Substitutions in a minibinder against a GYD domain-containing protein

The target is a GYD domain-containing protein from an Anaerolineae bacterium.

Target sequence: MLFHVTMTHSVSDCPAYDRQKMLDFIAGADTLPALAADLKVKVHMFVWAAPEHAAYALLEADSLMAVGRYVNAIPLRQDVKVTPVQPVTETIEMVKAMAARR

Starting binder sequence: SADEINDGVLFVRKDGYDIYIRIRKDAPRRDWDRAYREFFQRAAELRATRYSQLANRTTPDGWVERHIRLRNDNQ

Folding the sequences together gives this model.
């Protein structure tokens, strides 16, 4: 299953403006690839929009619980929205298959 | 789901929109899955579309402690 994740934080929580927060964030972030492997989370996209204090990810996982465990390990106070998604092509193929059965 | 789980390895307390999790860092997957099932079940009960992670720490003696605040469009 695919999940789109939006992550936002306040300016006061942003590691870009505090050397120690940046070092702590980097150290914690270095553990994320091993955690993703353990949770069987595939990271398709993880991008950062620095001017907006926002990050976006597209994760593939067996459950919402695996996504939550991965995202919540990020060492940052942040607001999170997780949305189950699917490729538009999968929806189109399903509709075509149903129409063909009639 | 119960508002509190306490079995010596996993502690979950649900207090309105706040969820407090304390779990052994080496806890088996079933305990981690149970903690996060309680989290997302509460999110569904409260119609929460978002959440804030307000705390995430590992204690020196091997507990992972997390504070999650559930949020909806009216907060």
């Amino acid at each position: 299953m695919l999940f789109h994740v939006t992550m936002t934080h306040s300016v006061s929580d942003c590691p870009a403006y505090d050397r120690q927060k940046m070092l702590d964030f980097i150290a914690g972030a270095d553990t994320l690839p091993a955690l993703a492997a353990d949770l069987k989370v595939k990271v398709h996209m993880f991008v950062w929009a620095a001017p907006e204090h926002a990050a976006y990810a597209l994760l593939e996982a067996d459950s919402l619980m695996a996504v939550g465990r991965y995202v919540n390990a990020i060492p940052l106070r942040q607001d999170v929205k997780v949305t189950p998604v699917q490729p538009v092509t999968e929806t189109i193929e399903m509709v075509k298959a149903m129409a063909a059965r009639r | 789901s119960a508002d509190e789980i306490n079995d010596g390895v996993l502690f979950v307390r649900k207090d309105g929109y706040d969820i407090y999790i304390r779990i052994r860092k080496d806890a088996p997957r079933r305990d981690w899955d149970r903690a996060y099932r309680e989290f997302f079940q509460r999110a569904a009960e409260l119609r929460a579309t978002r959440y804030s992670q307000l705390a995430n720490r590992t204690t020196p003696d091997g507990w992972v402690e997390r504070h999650i605040r559930l949020r909806n469009d009216n907060q």

All structures and binding changes described here are computed predictions, not measurements.

1. Is binding to the target preserved when the binder carries Gln53 to Trp? Prediction: No, it is greatly reduced. Gln53, on a binder strand, rests against target Asn72, hydrogen-bonds to that residue's backbone, and pairs backbone to backbone with target Gln78. With Trp, the binder has no reliable modelled position, perhaps because the large ring cannot fit beside the paired strands. The starting design remains the template, the best design so far, on which the next candidate is built.

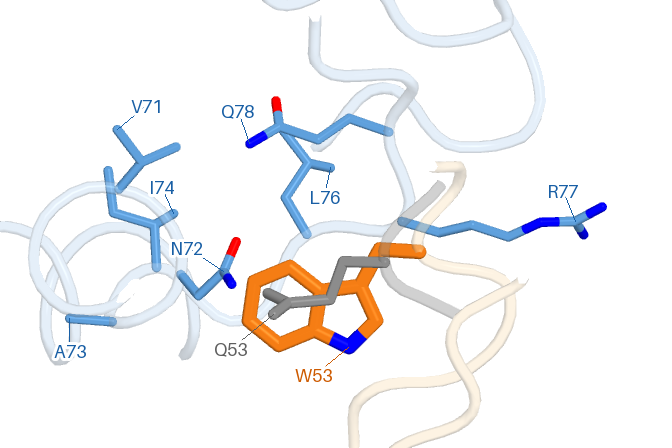
Gln53 to Trp, with the old side chain gray, the new one orange, and target residues including Asn72 and Gln78 blue. In every panel, a dashed line is a polar contact in that particular model; the text follows the consensus of the predictions, so the two can differ.

2. What do Asp33 to Gly and Arg37 to Lys together do to the strength of the complex? Prediction: They weaken it sharply. Both original residues lie on the binder's first helix and only graze target Met65, and the candidate cannot be placed with confidence. Glycine may destabilize the helix, but its effect cannot be separated from that of the lysine.

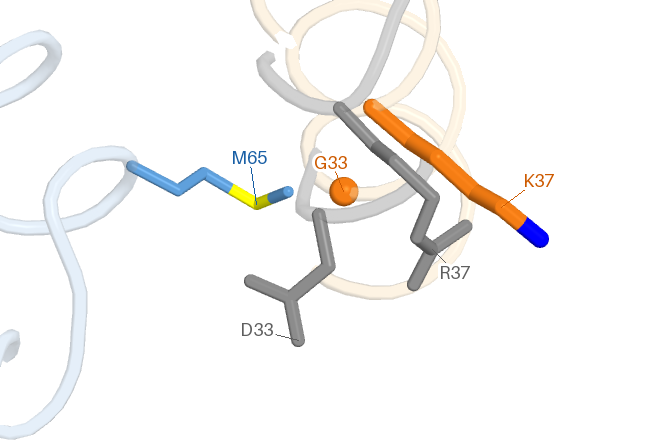
Asp33 to Gly and Arg37 to Lys, beside target Met65.

3. Does the candidate with Asp33 to Thr bind the target more tightly than the template? Prediction: No; binding is weaker. The bound arrangement is again uncertain, and Asp33's faint contact with target Met65 does little to explain the loss. Aspartate may help through its negative charge or by supporting the binder's helix.

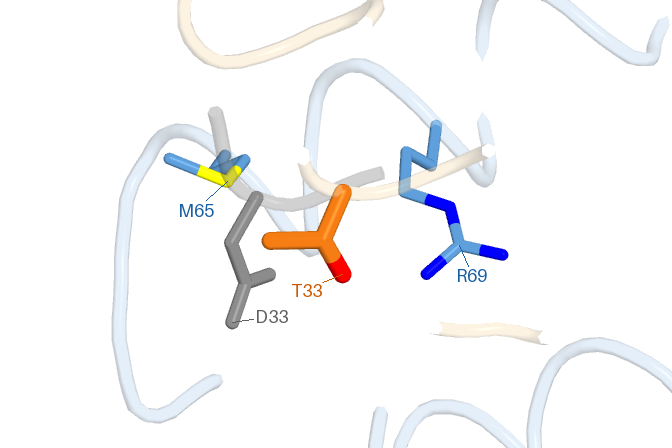
Asp33 to Thr, with target Met65 and Arg69.

4. True or false: a candidate with Gln41 to Ala and Gln53 to Leu would outperform the template in binding. Prediction: True, it would outperform it. Binder position 41, on the helix, has no lasting target contact before or after. Leu53 gives up glutamine's hydrogen bond to the backbone of target Asn72, but still lies against that residue and pairs with target Gln78. Binder Asn56 and Arg66 gain hydrogen bonds to the target backbone at Ile74 and Asn72, respectively. Leucine's location makes it the likelier contributor, though neither substitution is tested alone. Both enter the template.

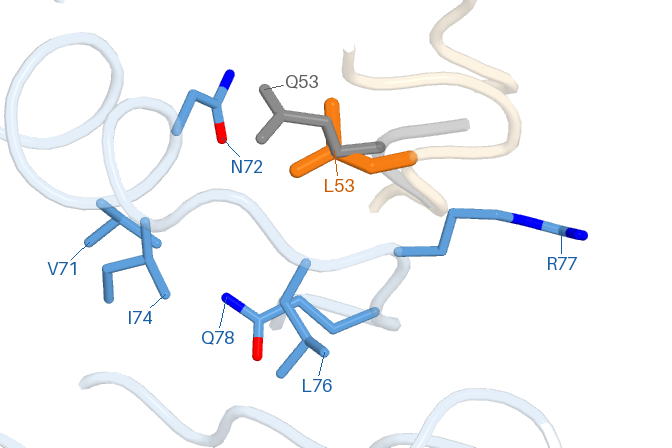
Gln53 to Leu, with target residues including Asn72, Ile74 and Gln78.

5. Is binding to the target worse or better with Asn56 to Ala? Prediction: Better. Asn56, further along the same binder strand, hydrogen-bonds to the backbone of target Asn72 and Ile74. Alanine instead nestles against target Pro75, while binder Arg66 stops packing against target Asn72. A polar group must shed water to form interface hydrogen bonds, so a small nonpolar contact may be the better bargain here. Ala56 is carried forward.

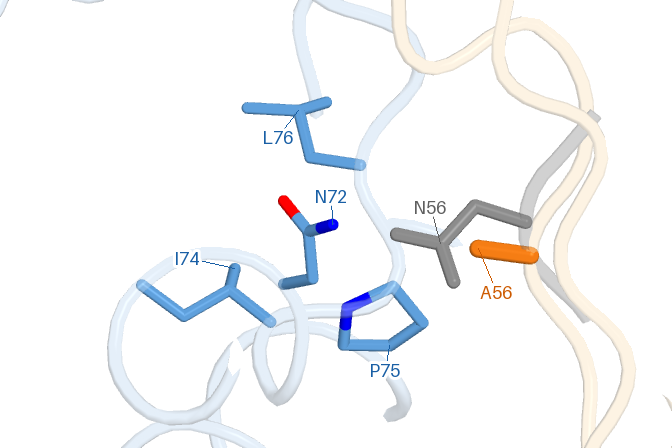
Asn56 to Ala, with target Asn72, Ile74, Pro75 and Leu76.

6. Is binding preserved in the candidate with Tyr36 to Phe and Arg66 to Gln? Prediction: Preserved and improved. On the binder helix, Phe36 covers target Met65, Gly68, Arg69 and Asn72 as tyrosine does, but lacks its hydrogen bond to Asn72. On a binder strand, Gln66 bonds to the side chain of target Asn72, whereas arginine bonds to its backbone. Glutamine may thus take over the hydroxyl's role, although the credit cannot be divided. Elsewhere, binder Arg29 trades a hydrogen bond to the backbone of target Asp38 for contact with target Leu39, and binder Phe40 and Ala56 lose contact with target Met65 and Pro75, respectively. Both substitutions join the template.

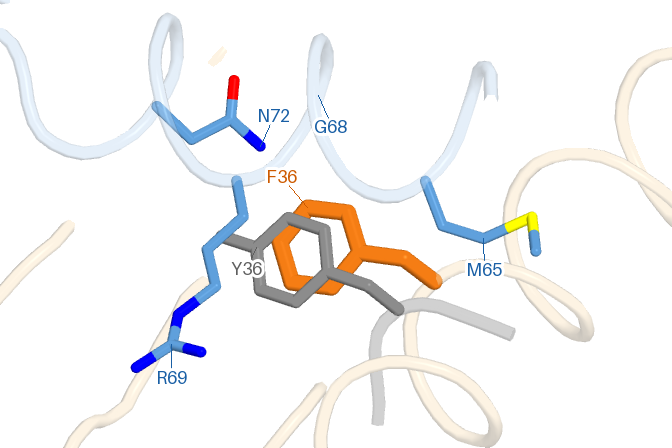
Tyr36 to Phe, with target Met65, Gly68, Arg69 and Asn72.

7. What do Asp33 to Arg and Leu54 to Ile do to the strength of the complex? Prediction: They weaken it. Unlike aspartate, Arg33 reaches far enough to hydrogen-bond to target Ser63 and lie against target Met65. Binder position 54, on the strand, only brushes target Arg77 either way. Binder Phe40 regains target Met65, while binder Arg29 loses target Leu39. These contacts do not clearly explain the result, but it fits a preference for aspartate at position 33. The template stays as it is.

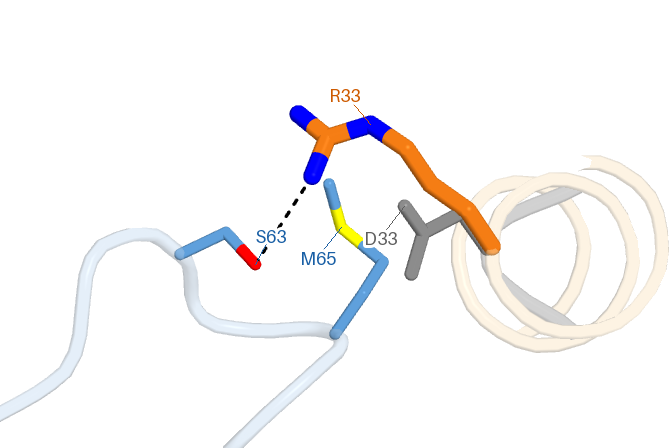
Asp33 to Arg, with target Ser63 and Met65.

8. With Phe36 to Tyr and Tyr51 to Phe, does the binder hold the target more tightly than the template does? Prediction: No; binding is far weaker. On the binder strand, Phe51 keeps tyrosine's packing and backbone pairing with target Val80, but loses its hydrogen bond and packing with target Asn72. Tyr36 recovers a hydrogen bond to Asn72 but no longer packs against it, and binder Gln66 loses its bond there. Added contacts from binder Phe40, Ser52 and Ala56 do not compensate. It seems to matter which binder residues engage target Asn72, though neither substitution can be blamed alone.

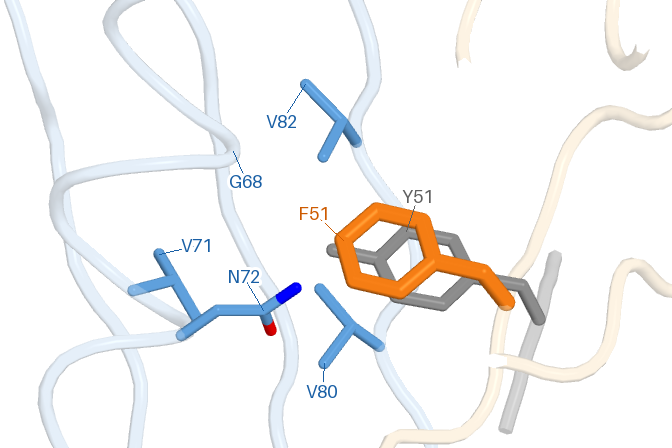
Tyr51 to Phe, with target residues including Asn72 and Val80.

9. True or false: the Ser52 to Asn candidate would bind better than the template. Prediction: False, it would underperform. Either residue hydrogen-bonds from the binder strand to target Asp79. With asparagine, binder Arg50 and Arg71 gain salt bridges to Asp79, but Arg50 also sits close to the positive charge of target Lys81, and binder Arg29 leaves target Leu39. The repulsion and lost packing may outweigh the new attractions.

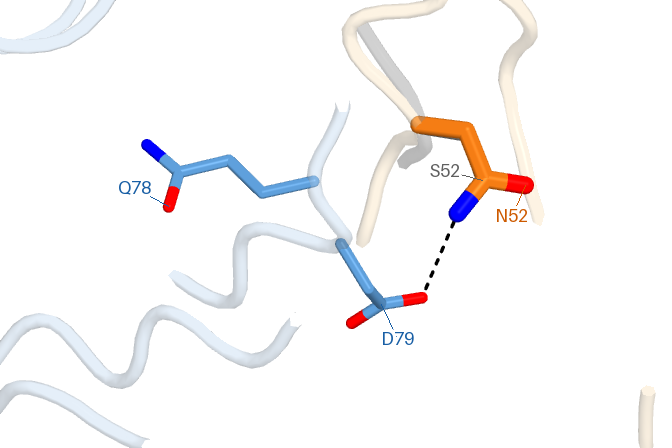
Ser52 to Asn, with target Gln78 and Asp79.

10. Is binding worse or better with Trp32 to Tyr? Prediction: Worse. Both rings lean from the binder helix onto target Arg69, and binder Phe40 even regains target Met65, so the contacts offer no obvious cause. Tryptophan's broader, electron-rich face may simply be a better partner for arginine.

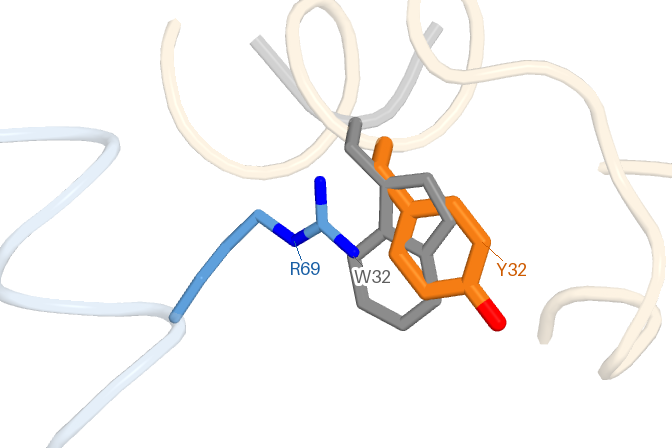
Trp32 to Tyr, beside target Arg69.

11. Is binding preserved with Gln66 to Met? Prediction: No, it falls steeply. Glutamine hydrogen-bonds to target Asn72, whereas methionine, similar in length but without an amide, hardly reaches it. Binder Arg29 gains a hydrogen bond to the backbone of target Asp38, and binder Phe40 touches target Met65, without making up the difference. As a lone substitution, this suggests that a polar partner for Asn72 is important at this position.

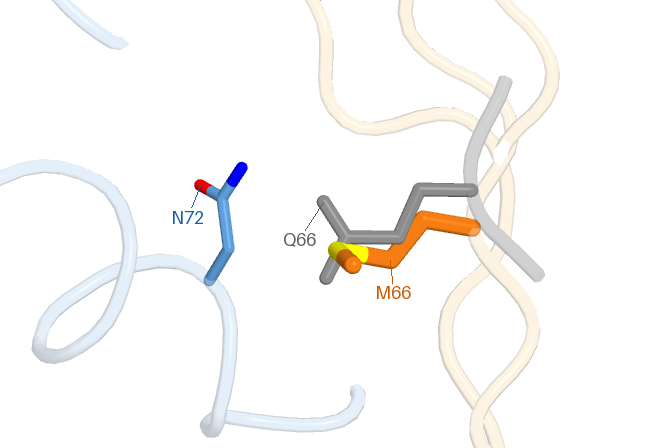
Gln66 to Met, beside target Asn72.

12. What does Phe36 to Glu do to the strength of the complex? Prediction: It weakens it greatly. Phe36 lies across the target helix from Met65 to Asn72, where Gly68, having no side chain, leaves room for a ring. No dependable bound structure emerges with glutamate, which probably covers this patch poorly and carries a charge that is costly to bury, even near target Arg69.

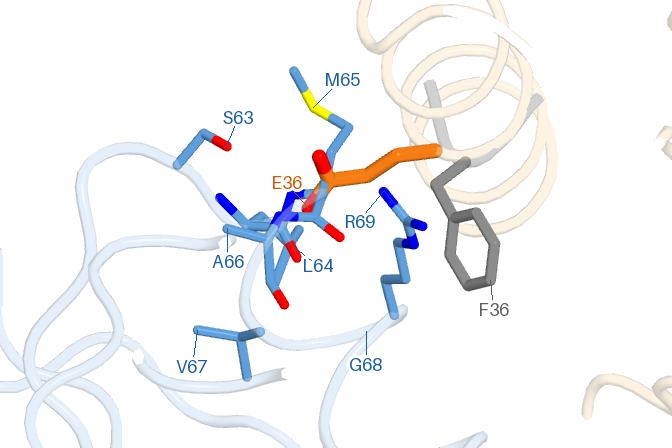
Phe36 to Glu, with the candidate laid onto the template's pose and target residues including Met65, Gly68 and Arg69.

13. Does the candidate with Phe40 to Leu and Tyr51 to Phe bind more tightly than the template? Prediction: No; binding is much weaker. In the template, Phe40 on the binder helix covers target Leu64 and Gly68, and Tyr51 hydrogen-bonds to target Asn72. The candidate's placement is too uncertain to read new contacts from. The missing ring at position 40, the missing hydroxyl at position 51, or both could be responsible.

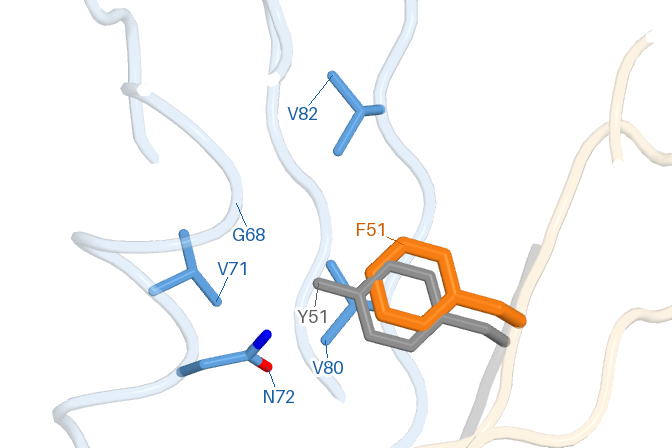
Tyr51 to Phe, with target Gly68, Val71, Asn72, Val80 and Val82.

14. True or false: Tyr51 to Leu with Leu53 to Tyr would bind better than the template. Prediction: False, it would fall far short. In the template, these binder residues pair with the target strand at Val80 and Gln78, and both touch target Asn72. Swapping them leaves no trustworthy bound arrangement. Leucine cannot supply tyrosine's side-chain hydrogen bond, and a ring at position 53 may crowd the site, as suspected for tryptophan.

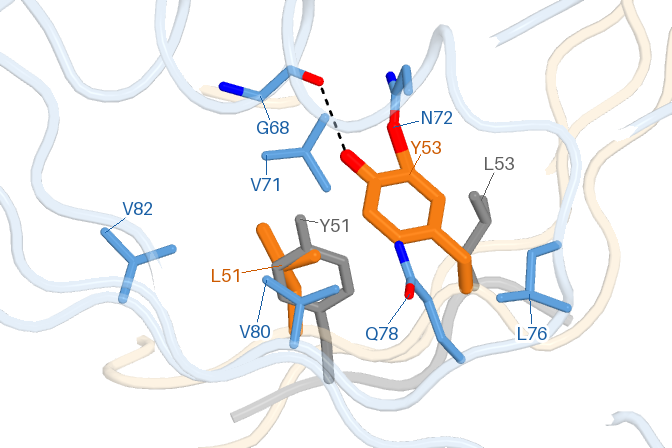
Tyr51 to Leu and Leu53 to Tyr, with target residues including Asn72, Gln78 and Val80.

15. Is binding worse or better with Phe40 to Val and Tyr51 to Arg? Prediction: Far worse. The binder loses the rings that meet target Leu64 and Gly68 from its helix and target Asn72 and Val80 from its strand, and its position on the target becomes unclear. Valine may be too short, and flexible, charged arginine may suit the partly nonpolar site poorly; their separate effects are unknown.

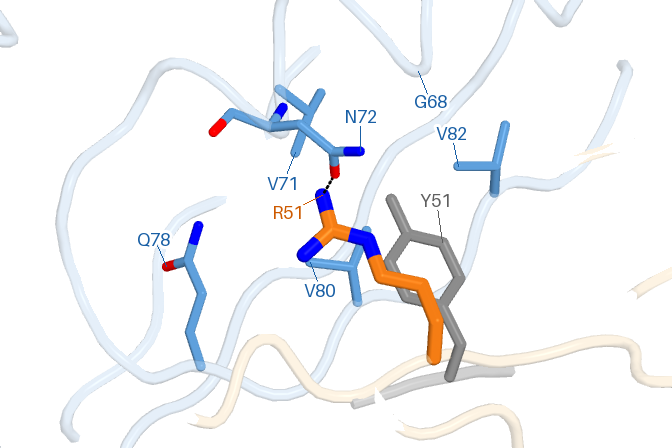
Tyr51 to Arg, with target residues including Val71, Asn72 and Val80.

16. Is binding preserved with Phe40 to Ala and Leu53 to Phe? Prediction: No, it is much reduced. The binder shifts on the target. Ala40 touches target Leu64 and Met65 but not Gly68, and Phe53 settles against target Val71 and Val80, giving up leucine's contact with Asn72 and backbone pairing with Gln78. Binder Tyr51 also lets go of target Asn72. New salt bridges, from binder Arg29 to target Asp38 and binder Asp33 to target Arg69, apparently cannot replace these anchors. Either size change could drive the shift.

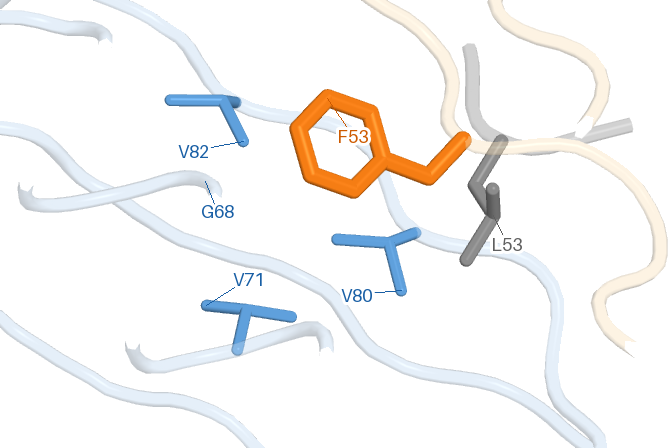
Leu53 to Phe, with the template binder laid onto the new pose and target Gly68, Val71, Val80 and Val82.

The best design overall is candidate 6, which is predicted to bind far better than the starting design. It carries Tyr36 to Phe, Gln41 to Ala, Gln53 to Leu, Asn56 to Ala and Arg66 to Gln.

Final binder sequence: SADEINDGVLFVRKDGYDIYIRIRKDAPRRDWDRAFREFFARAAELRATRYSLLAARTTPDGWVEQHIRLRNDNQ

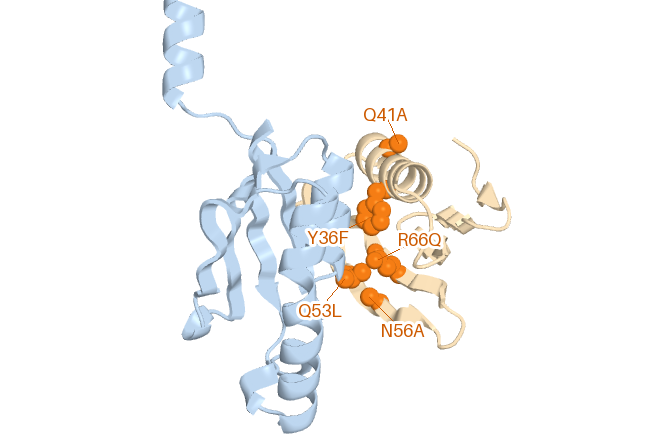
The whole final complex, with the target pale blue, the binder pale orange, and side chains that differ from the start as orange spheres.

What, then, does this target want from a binder? The predictions favor a strand that pairs with the target backbone at Gln78 and Val80, along with well-placed partners for target Asn72. On the binder, that means tyrosine at 51 for its ring and hydroxyl, glutamine at 66 for its amide, and medium-sized, nonpolar leucine at 53. Small residues are preferred nearby: serine at 52, bonding to target Asp79, and alanine at 56.

On the binder helix, the predictions favor aromatic side chains: Trp32 against target Arg69, and Phe36 and Phe40 around target Gly68, although position 40 is only ever changed alongside another. Binder Asp33 is worth keeping despite its slight contact. Completing the modelled interface, binder Arg29, Arg37 and Arg50 rest against target Leu39, Met65 and Lys81, respectively, and binder Asp73 forms a salt bridge with that lysine.

The predictions disfavor candidates with an aromatic ring at binder position 53, a negative charge at 36, or no hydrogen bond to target Asn72 from 51 or 66. Extra salt bridges or hydrogen bonds elsewhere are no assurance of tighter predicted binding.